Side-chain swaps in a minibinder against a FluMu N-terminal domain protein

The target is the Mu-like prophage FluMu N-terminal domain-containing protein of Laribacter hongkongensis.

Target sequence: MAVAKKPATPKDGAEAAPDVVAVQVRALTERFRRAGREFTREPVMIPRNHLSDAELKQLLDEPLLAVEIVAGEV

Starting minibinder: SNLDVNDPATQRMIRYYVRTIREYILNALDSGELSDAKVAAIVREILAHVKSKYGKRFAKKVAQGLLADAKGFSPEVLAVLRAVAND

In silico complex, binder last:
């Protein structure tokens, strides 16, 4: 008898994408300190390899920061 | 990018946003370094960013959470929160 099939998953469980090159970060407030860094309303670019996974998560989760992921092309 | 606002992990994130933004509002208003209108404009920008990142329902829940304990908020901040909560 045929084995019952699970529904196809629309996305595989791939690990973290290696194409993140940097993040662009700015504070939505006048000044804000997070992940050992101080931010202002002026955007700064931080190379991905300058951030641990934990530091990246802290920045991404922060309500008072605007964080944009910059993906590279090879 | 629209989270399920009924999910417990999303609810914890909403409470974190509410607490963080409330602390900002009270500190900014107490410091007197920014006008009440400027603080409200920053709160509007924060909630617009939240909406862009997590969706309208999430931003609405954050604004509702802020309104649930809004002691010390200026009329200008309250107007911003009400606009988002009723969006």

All structures and binding outcomes here are computed predictions, and none has been measured.

Step 1. Variant p.Thr20Lys is predicted to bind about as well as the starting design, its parent. On binder helix 1, Thr20 rests against target Pro63 and Leu64. Lysine keeps Pro63 and trades Leu64 for a salt bridge to target Glu62, so gain and loss may cancel. The parent stays.

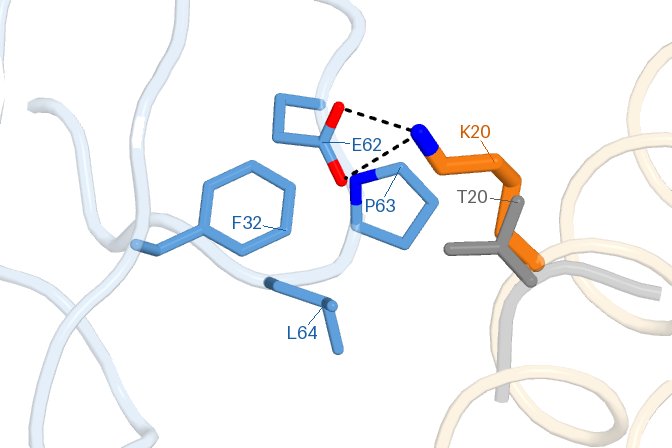
The p.Thr20Lys swap with target Phe32, Glu62, Pro63 and Leu64, showing the old side chain in gray, the new in orange and target residues in blue. Dashes in these pictures mark polar contacts in a single prediction; the text goes by what most predictions agree on, which may be fewer bonds.

Step 2. In the p.Thr20Met/p.Tyr24Leu variant, predicted recognition of the target is far poorer. In the parent, Thr20 and Tyr24 together cover target loop residues Thr29, Pro63 and Leu64. The variant cannot be placed reliably on the target, so its contacts are unknown, and neither swap can be blamed alone. Both are dropped.

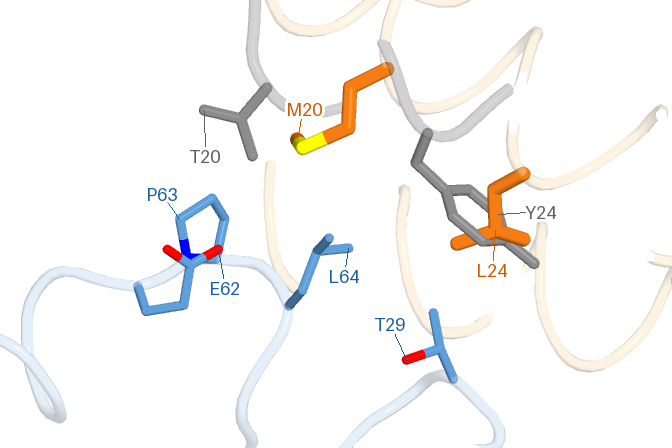
The p.Thr20Met/p.Tyr24Leu swaps with target Thr29, Glu62, Pro63 and Leu64.

Step 3. The modelled effect of p.Ile21Leu is neutral for binding. This helix 1 side chain grazes target Pro63 before the swap and Leu64 after it. Binder Tyr24 and Ile46 both lose their packing against Leu64, apparently at little net cost. The parent keeps Ile21.

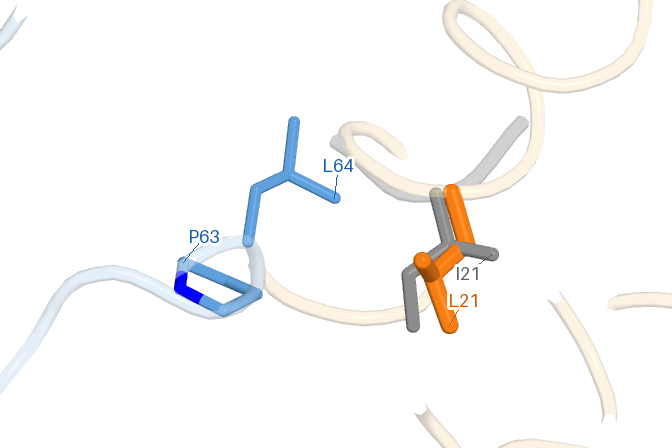
The p.Ile21Leu swap with target Pro63 and Leu64.

Step 4. Following p.Tyr24Asn, the binder is expected to hold the target far less tightly. The tyrosine on helix 1 spans target Thr29 and Leu64, whereas asparagine yields no dependable bound structure. A short, polar amide probably cannot replace the broad packing surface of a ring. Tyr24 stays.

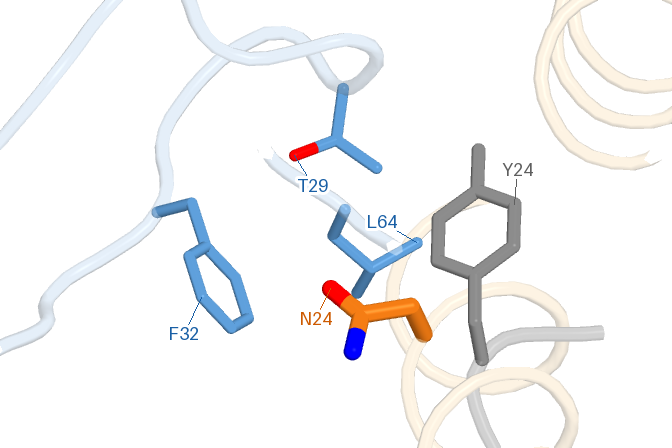
The p.Tyr24Asn swap with target Thr29, Phe32 and Leu64.

Step 5. For p.Tyr17His, predicted affinity goes up. Both rings lie against target Pro63 from helix 1, so the contacts do not explain the gain. The smaller imidazole may simply fit better beside the proline. This variant becomes the parent.

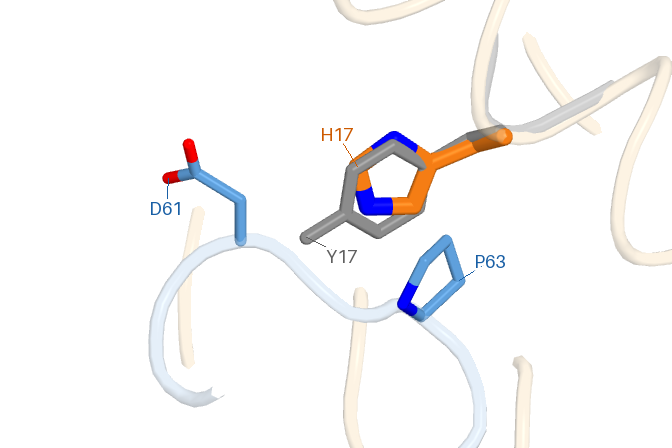
The p.Tyr17His swap with target Asp61 and Pro63.

Step 6. Variant p.Thr20Tyr/p.Tyr54Phe is modelled as a severely compromised binder. The parent's Thr20 meets target Pro63 and Leu64, while Tyr54 on helix 2 only brushes target Leu60. No trustworthy complex emerges for the variant. A ring at position 20 might crowd the target loop, but the hydroxyl lost at 54 could also matter. Neither swap is kept.

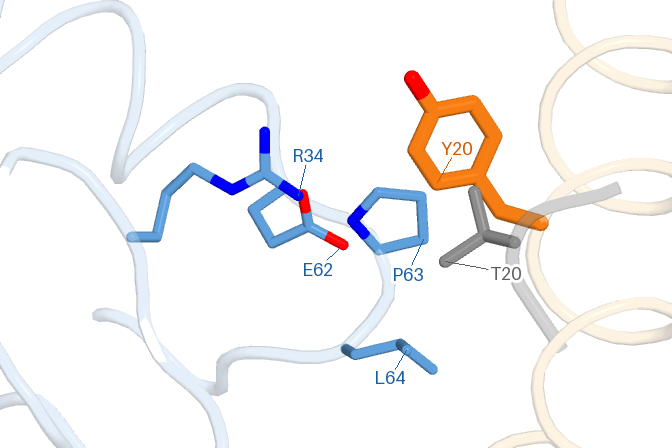
The p.Thr20Tyr swap with target Arg34, Glu62, Pro63 and Leu64.

Step 7. In the p.Tyr24Phe variant, computed recognition of the target is poorer. Phenylalanine still sits against target Thr29 and Leu64, so the contacts leave the decline unexplained. Since only the hydroxyl is removed, that group seems to add something beyond the packing of the ring. The parent retains tyrosine.

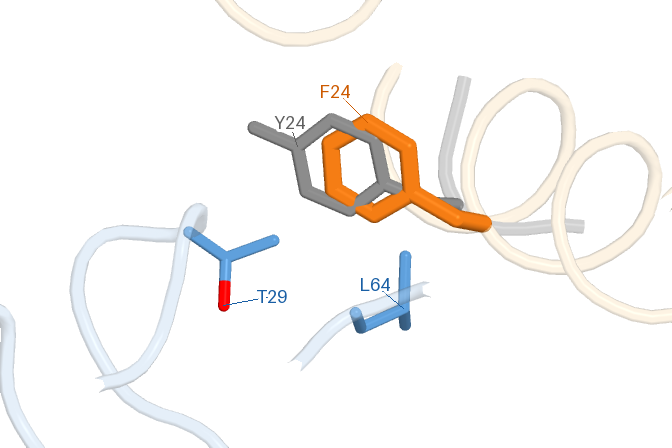
The p.Tyr24Phe swap with target Thr29 and Leu64.

Step 8. The predicted effect of p.Ile42Trp/p.Tyr54Ile is strongly unfavorable for binding. On helix 2, Ile42 touches target Thr29, and tryptophan extends this to Glu30 and Arg41, while position 54 loses its faint touch on target Leu60. Binder Tyr24 also comes off target Leu64, and binder Leu34 off Glu30. The bulky indole may gain contacts at its neighbors' expense, though its effect is not isolated. The pair is discarded.

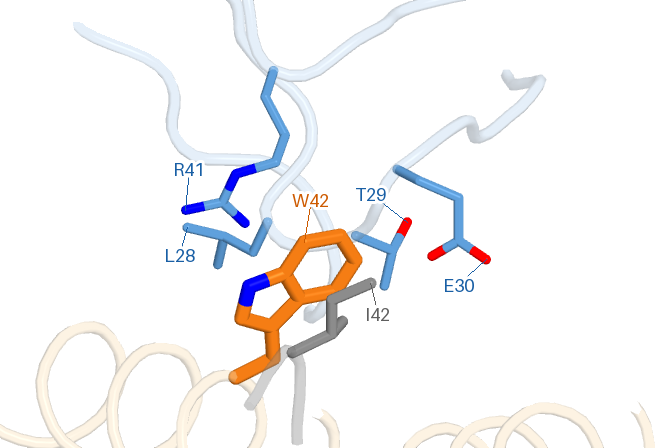
The p.Ile42Trp swap with target Leu28, Thr29, Glu30 and Arg41.

Step 9. Following p.Thr20Lys/p.Lys38Arg, the binder is expected to grip the target more tightly. Lys20 again keeps target Pro63 and exchanges Leu64 for a salt bridge to Glu62. On helix 2, Arg38 preserves the salt bridge that lysine makes to target Glu30, despite lying near the like charge of target Arg41. The neutral result of step 1 hints that arginine matters, but that parent lacks His17, so the credit stays with the pair. Both swaps join the parent.

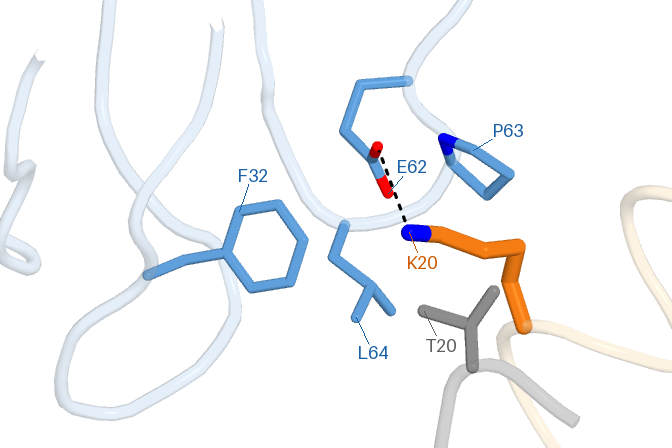
The p.Thr20Lys swap with target Phe32, Glu62, Pro63 and Leu64.

Step 10. For p.Lys61Arg, computed affinity is essentially flat. Neither side chain at this helix 3 position makes lasting contact with the target, and the positive charge is conserved, which probably explains the indifference. The swap is not carried forward.

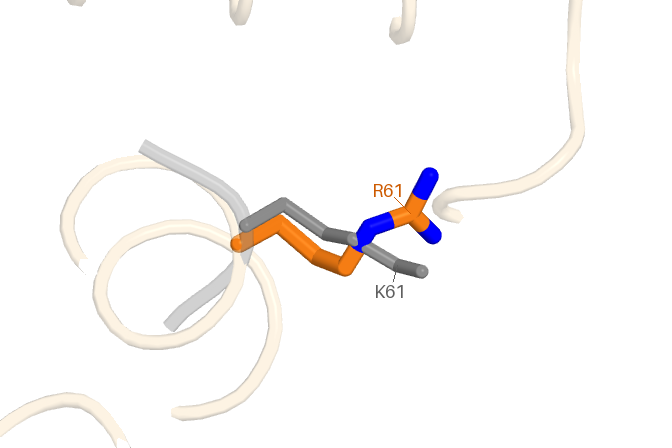
The p.Lys61Arg swap, with no target residue near enough to draw.

Step 11. Variant p.Arg38Trp is predicted to be a weaker binder. Tryptophan gives up the salt bridge to target Glu30 and finds no stable partner, while binder Tyr24 and Leu34 lose target Leu64 and Glu30, respectively. Pairing with Glu30 appears to be worth more than any relief from repulsion by target Arg41. Arg38 stays.

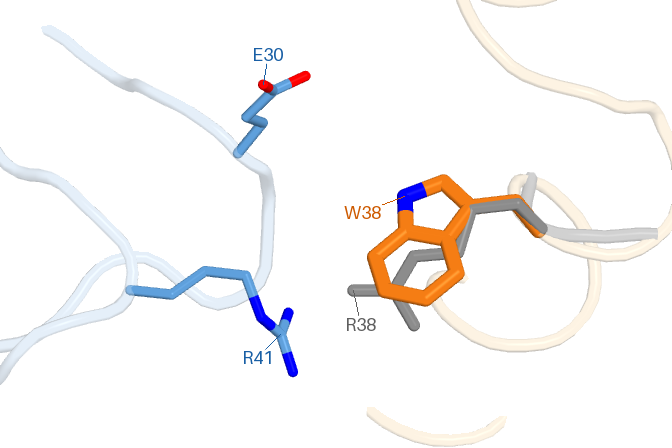
The p.Arg38Trp swap with target Glu30 and Arg41.

Step 12. In the p.Lys20Leu variant, modelled recognition is much poorer. Leucine still meets target Pro63 but cannot pair with Glu62, and binder Tyr24 slips off target Leu64. Lost charge is probably only part of the reason, since threonine matches lysine in step 1. A wholly nonpolar side chain may sit poorly beside the acidic Glu62. The parent keeps Lys20.

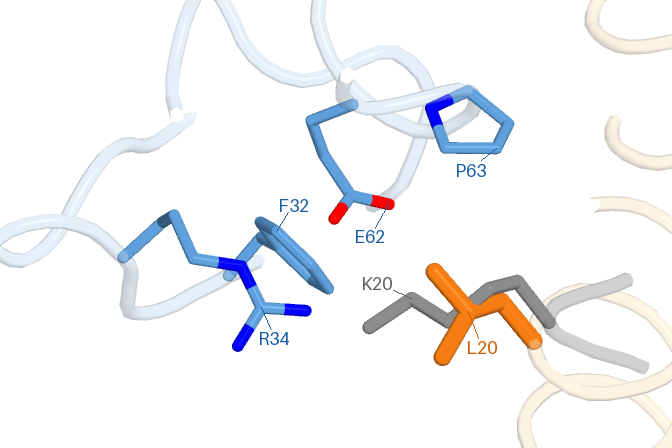
The p.Lys20Leu swap with target Phe32, Arg34, Glu62 and Pro63.

Step 13. The computed effect of p.Lys20Tyr/p.Tyr24Ser is highly unfavorable for binding. The swaps remove both the charge that pairs with target Glu62 and the ring that covers Thr29 and Leu64, and the variant's placement is uncertain. Their shares cannot be separated, but a ring at 20 does not seem to replace one at 24. Both are rejected.

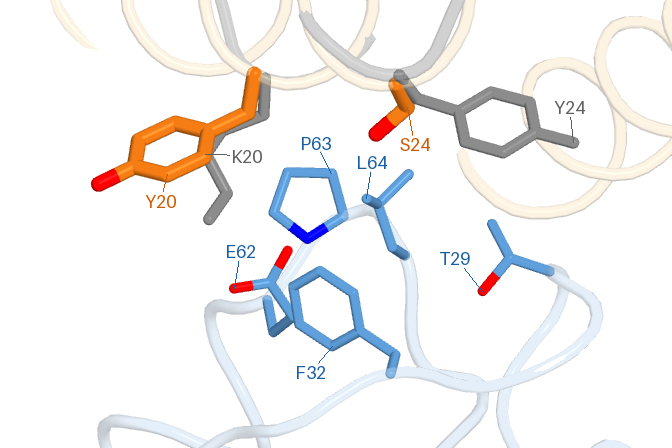
The p.Lys20Tyr/p.Tyr24Ser swaps overlaid on the parent's pose, with target Thr29, Phe32, Glu62, Pro63 and Leu64.

Step 14. Following p.Tyr16Val/p.Tyr24Gln, the binder is expected to bind far more weakly. Helix 1 loses two rings, Tyr16 against target Pro63 and Tyr24 against Thr29 and Leu64, and no convincing bound arrangement results. Given steps 4 and 7, position 24 might account for this alone, leaving the importance of Tyr16 open. The parent is unchanged.

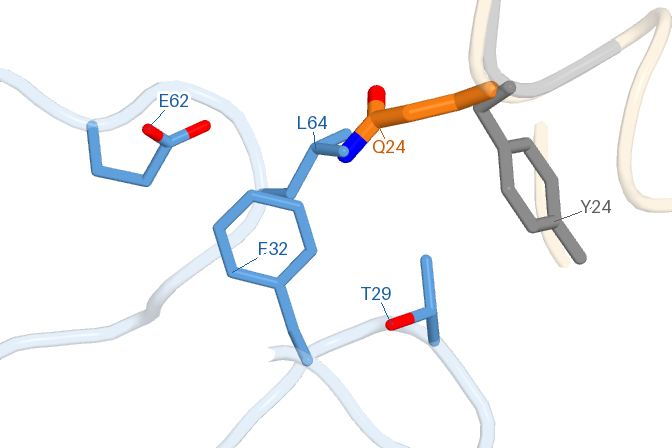
The p.Tyr24Gln swap overlaid on the parent's pose, with target Thr29, Phe32, Glu62 and Leu64.

Step 15. For p.Ile42Leu/p.Lys53Glu, predicted affinity falls sharply. In the parent's helix 2, Ile42 leans on target Thr29 and Lys53 hydrogen-bonds to the backbone of target Leu60. The variant's contacts cannot be assigned with confidence. Glutamate reverses the charge and cannot donate that hydrogen bond, while leucine branches differently from isoleucine, so either could be responsible. Neither is adopted.

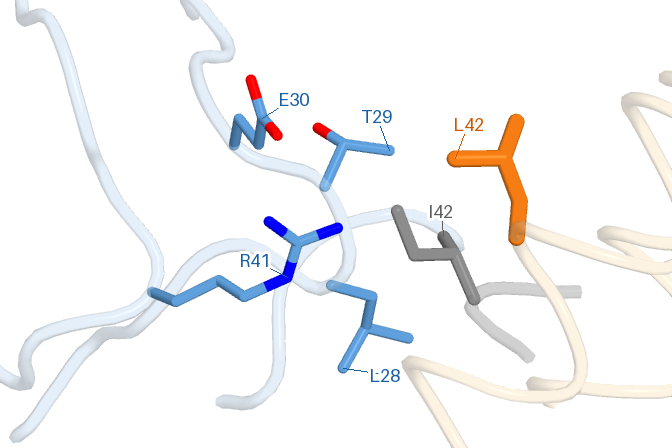
The p.Ile42Leu swap with target Leu28, Thr29, Glu30 and Arg41.

Step 16. Variant p.His17Met is modelled as a greatly impaired binder. Methionine still touches target Pro63, but binder Lys20 no longer does, and a hydrogen bond gained between binder Tyr16 and target Glu62 does not compensate. Proline often packs well against flat rings, so a flexible chain may be a poor substitute. His17 stays.

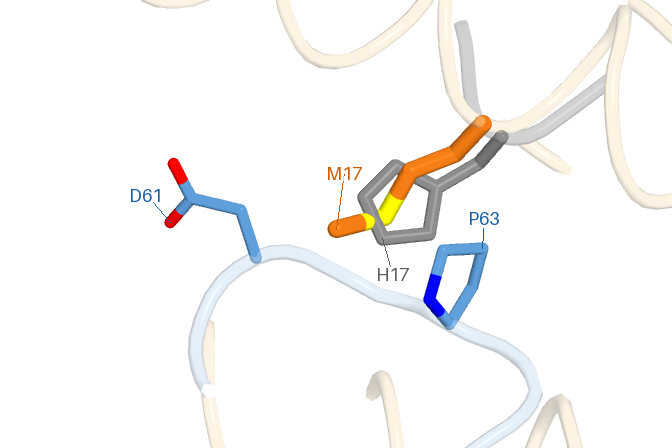
The p.His17Met swap with target Asp61 and Pro63.

Step 17. In the p.Val50Ala variant, predicted recognition of the target is better. Neither residue at this helix 2 position has a persistent target contact, and binder Tyr24 loses target Leu64, so the contacts offer no explanation. A smaller side chain might let the binder's helices settle differently. The swap is kept.

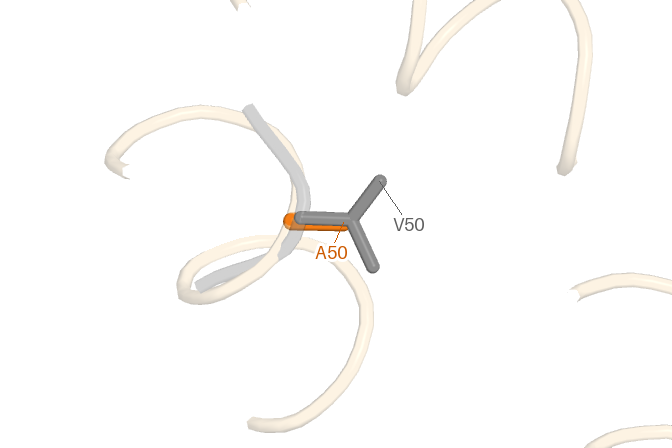
The p.Val50Ala swap, with no target residue near enough to draw.

The best design overall carries p.Tyr17His/p.Thr20Lys/p.Lys38Arg/p.Val50Ala. It is predicted to bind far better than the start, and its interface is modelled with confidence.

Final sequence: SNLDVNDPATQRMIRYHVRKIREYILNALDSGELSDARVAAIVREILAHAKSKYGKRFAKKVAQGLLADAKGFSPEVLAVLRAVAND

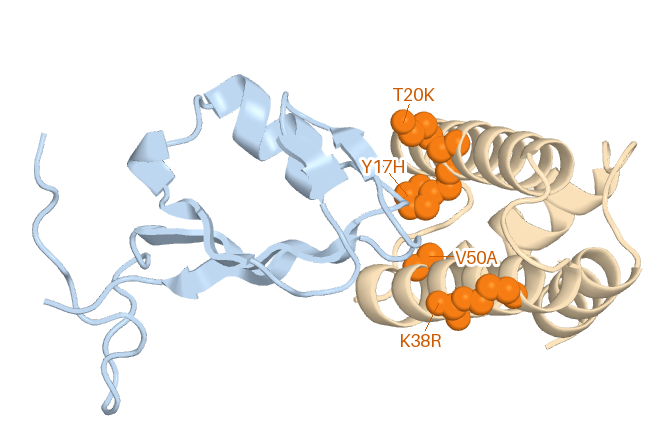
The whole final complex, with the target pale blue, the binder pale orange and side chains that differ from the start as orange spheres.

The predictions favor a binder that packs against the target loops around Thr29 and Pro63 and offers positive charges to the adjacent Glu30 and Glu62. On binder helix 1, this means Tyr16 and a compact ring, histidine, at 17 against target Pro63, lysine at 20 reaching Glu62, and tyrosine at 24 against Thr29. The contact between binder Tyr24 and target Leu64 appears dispensable.

On helix 2, the favored design has arginine at 38 for target Glu30, isoleucine at 42 for Thr29, lysine at 53 for the Leu60 backbone, and a small alanine at 50. Other contacts persist but are never tested by a swap: binder Leu34 meets target Glu30, binder Glu45 bridges to target Arg26 and Arg41, and binder Glu45, Ile46 and His49 gather around target Leu28.

The predictions disfavor replacing Tyr24, even with phenylalanine, as well as methionine at 17, leucine at 20 and tryptophan at 38. Methionine or tyrosine at 20 and changes at 16, 42, 53 and 54 also call for caution, although that evidence comes only from paired swaps.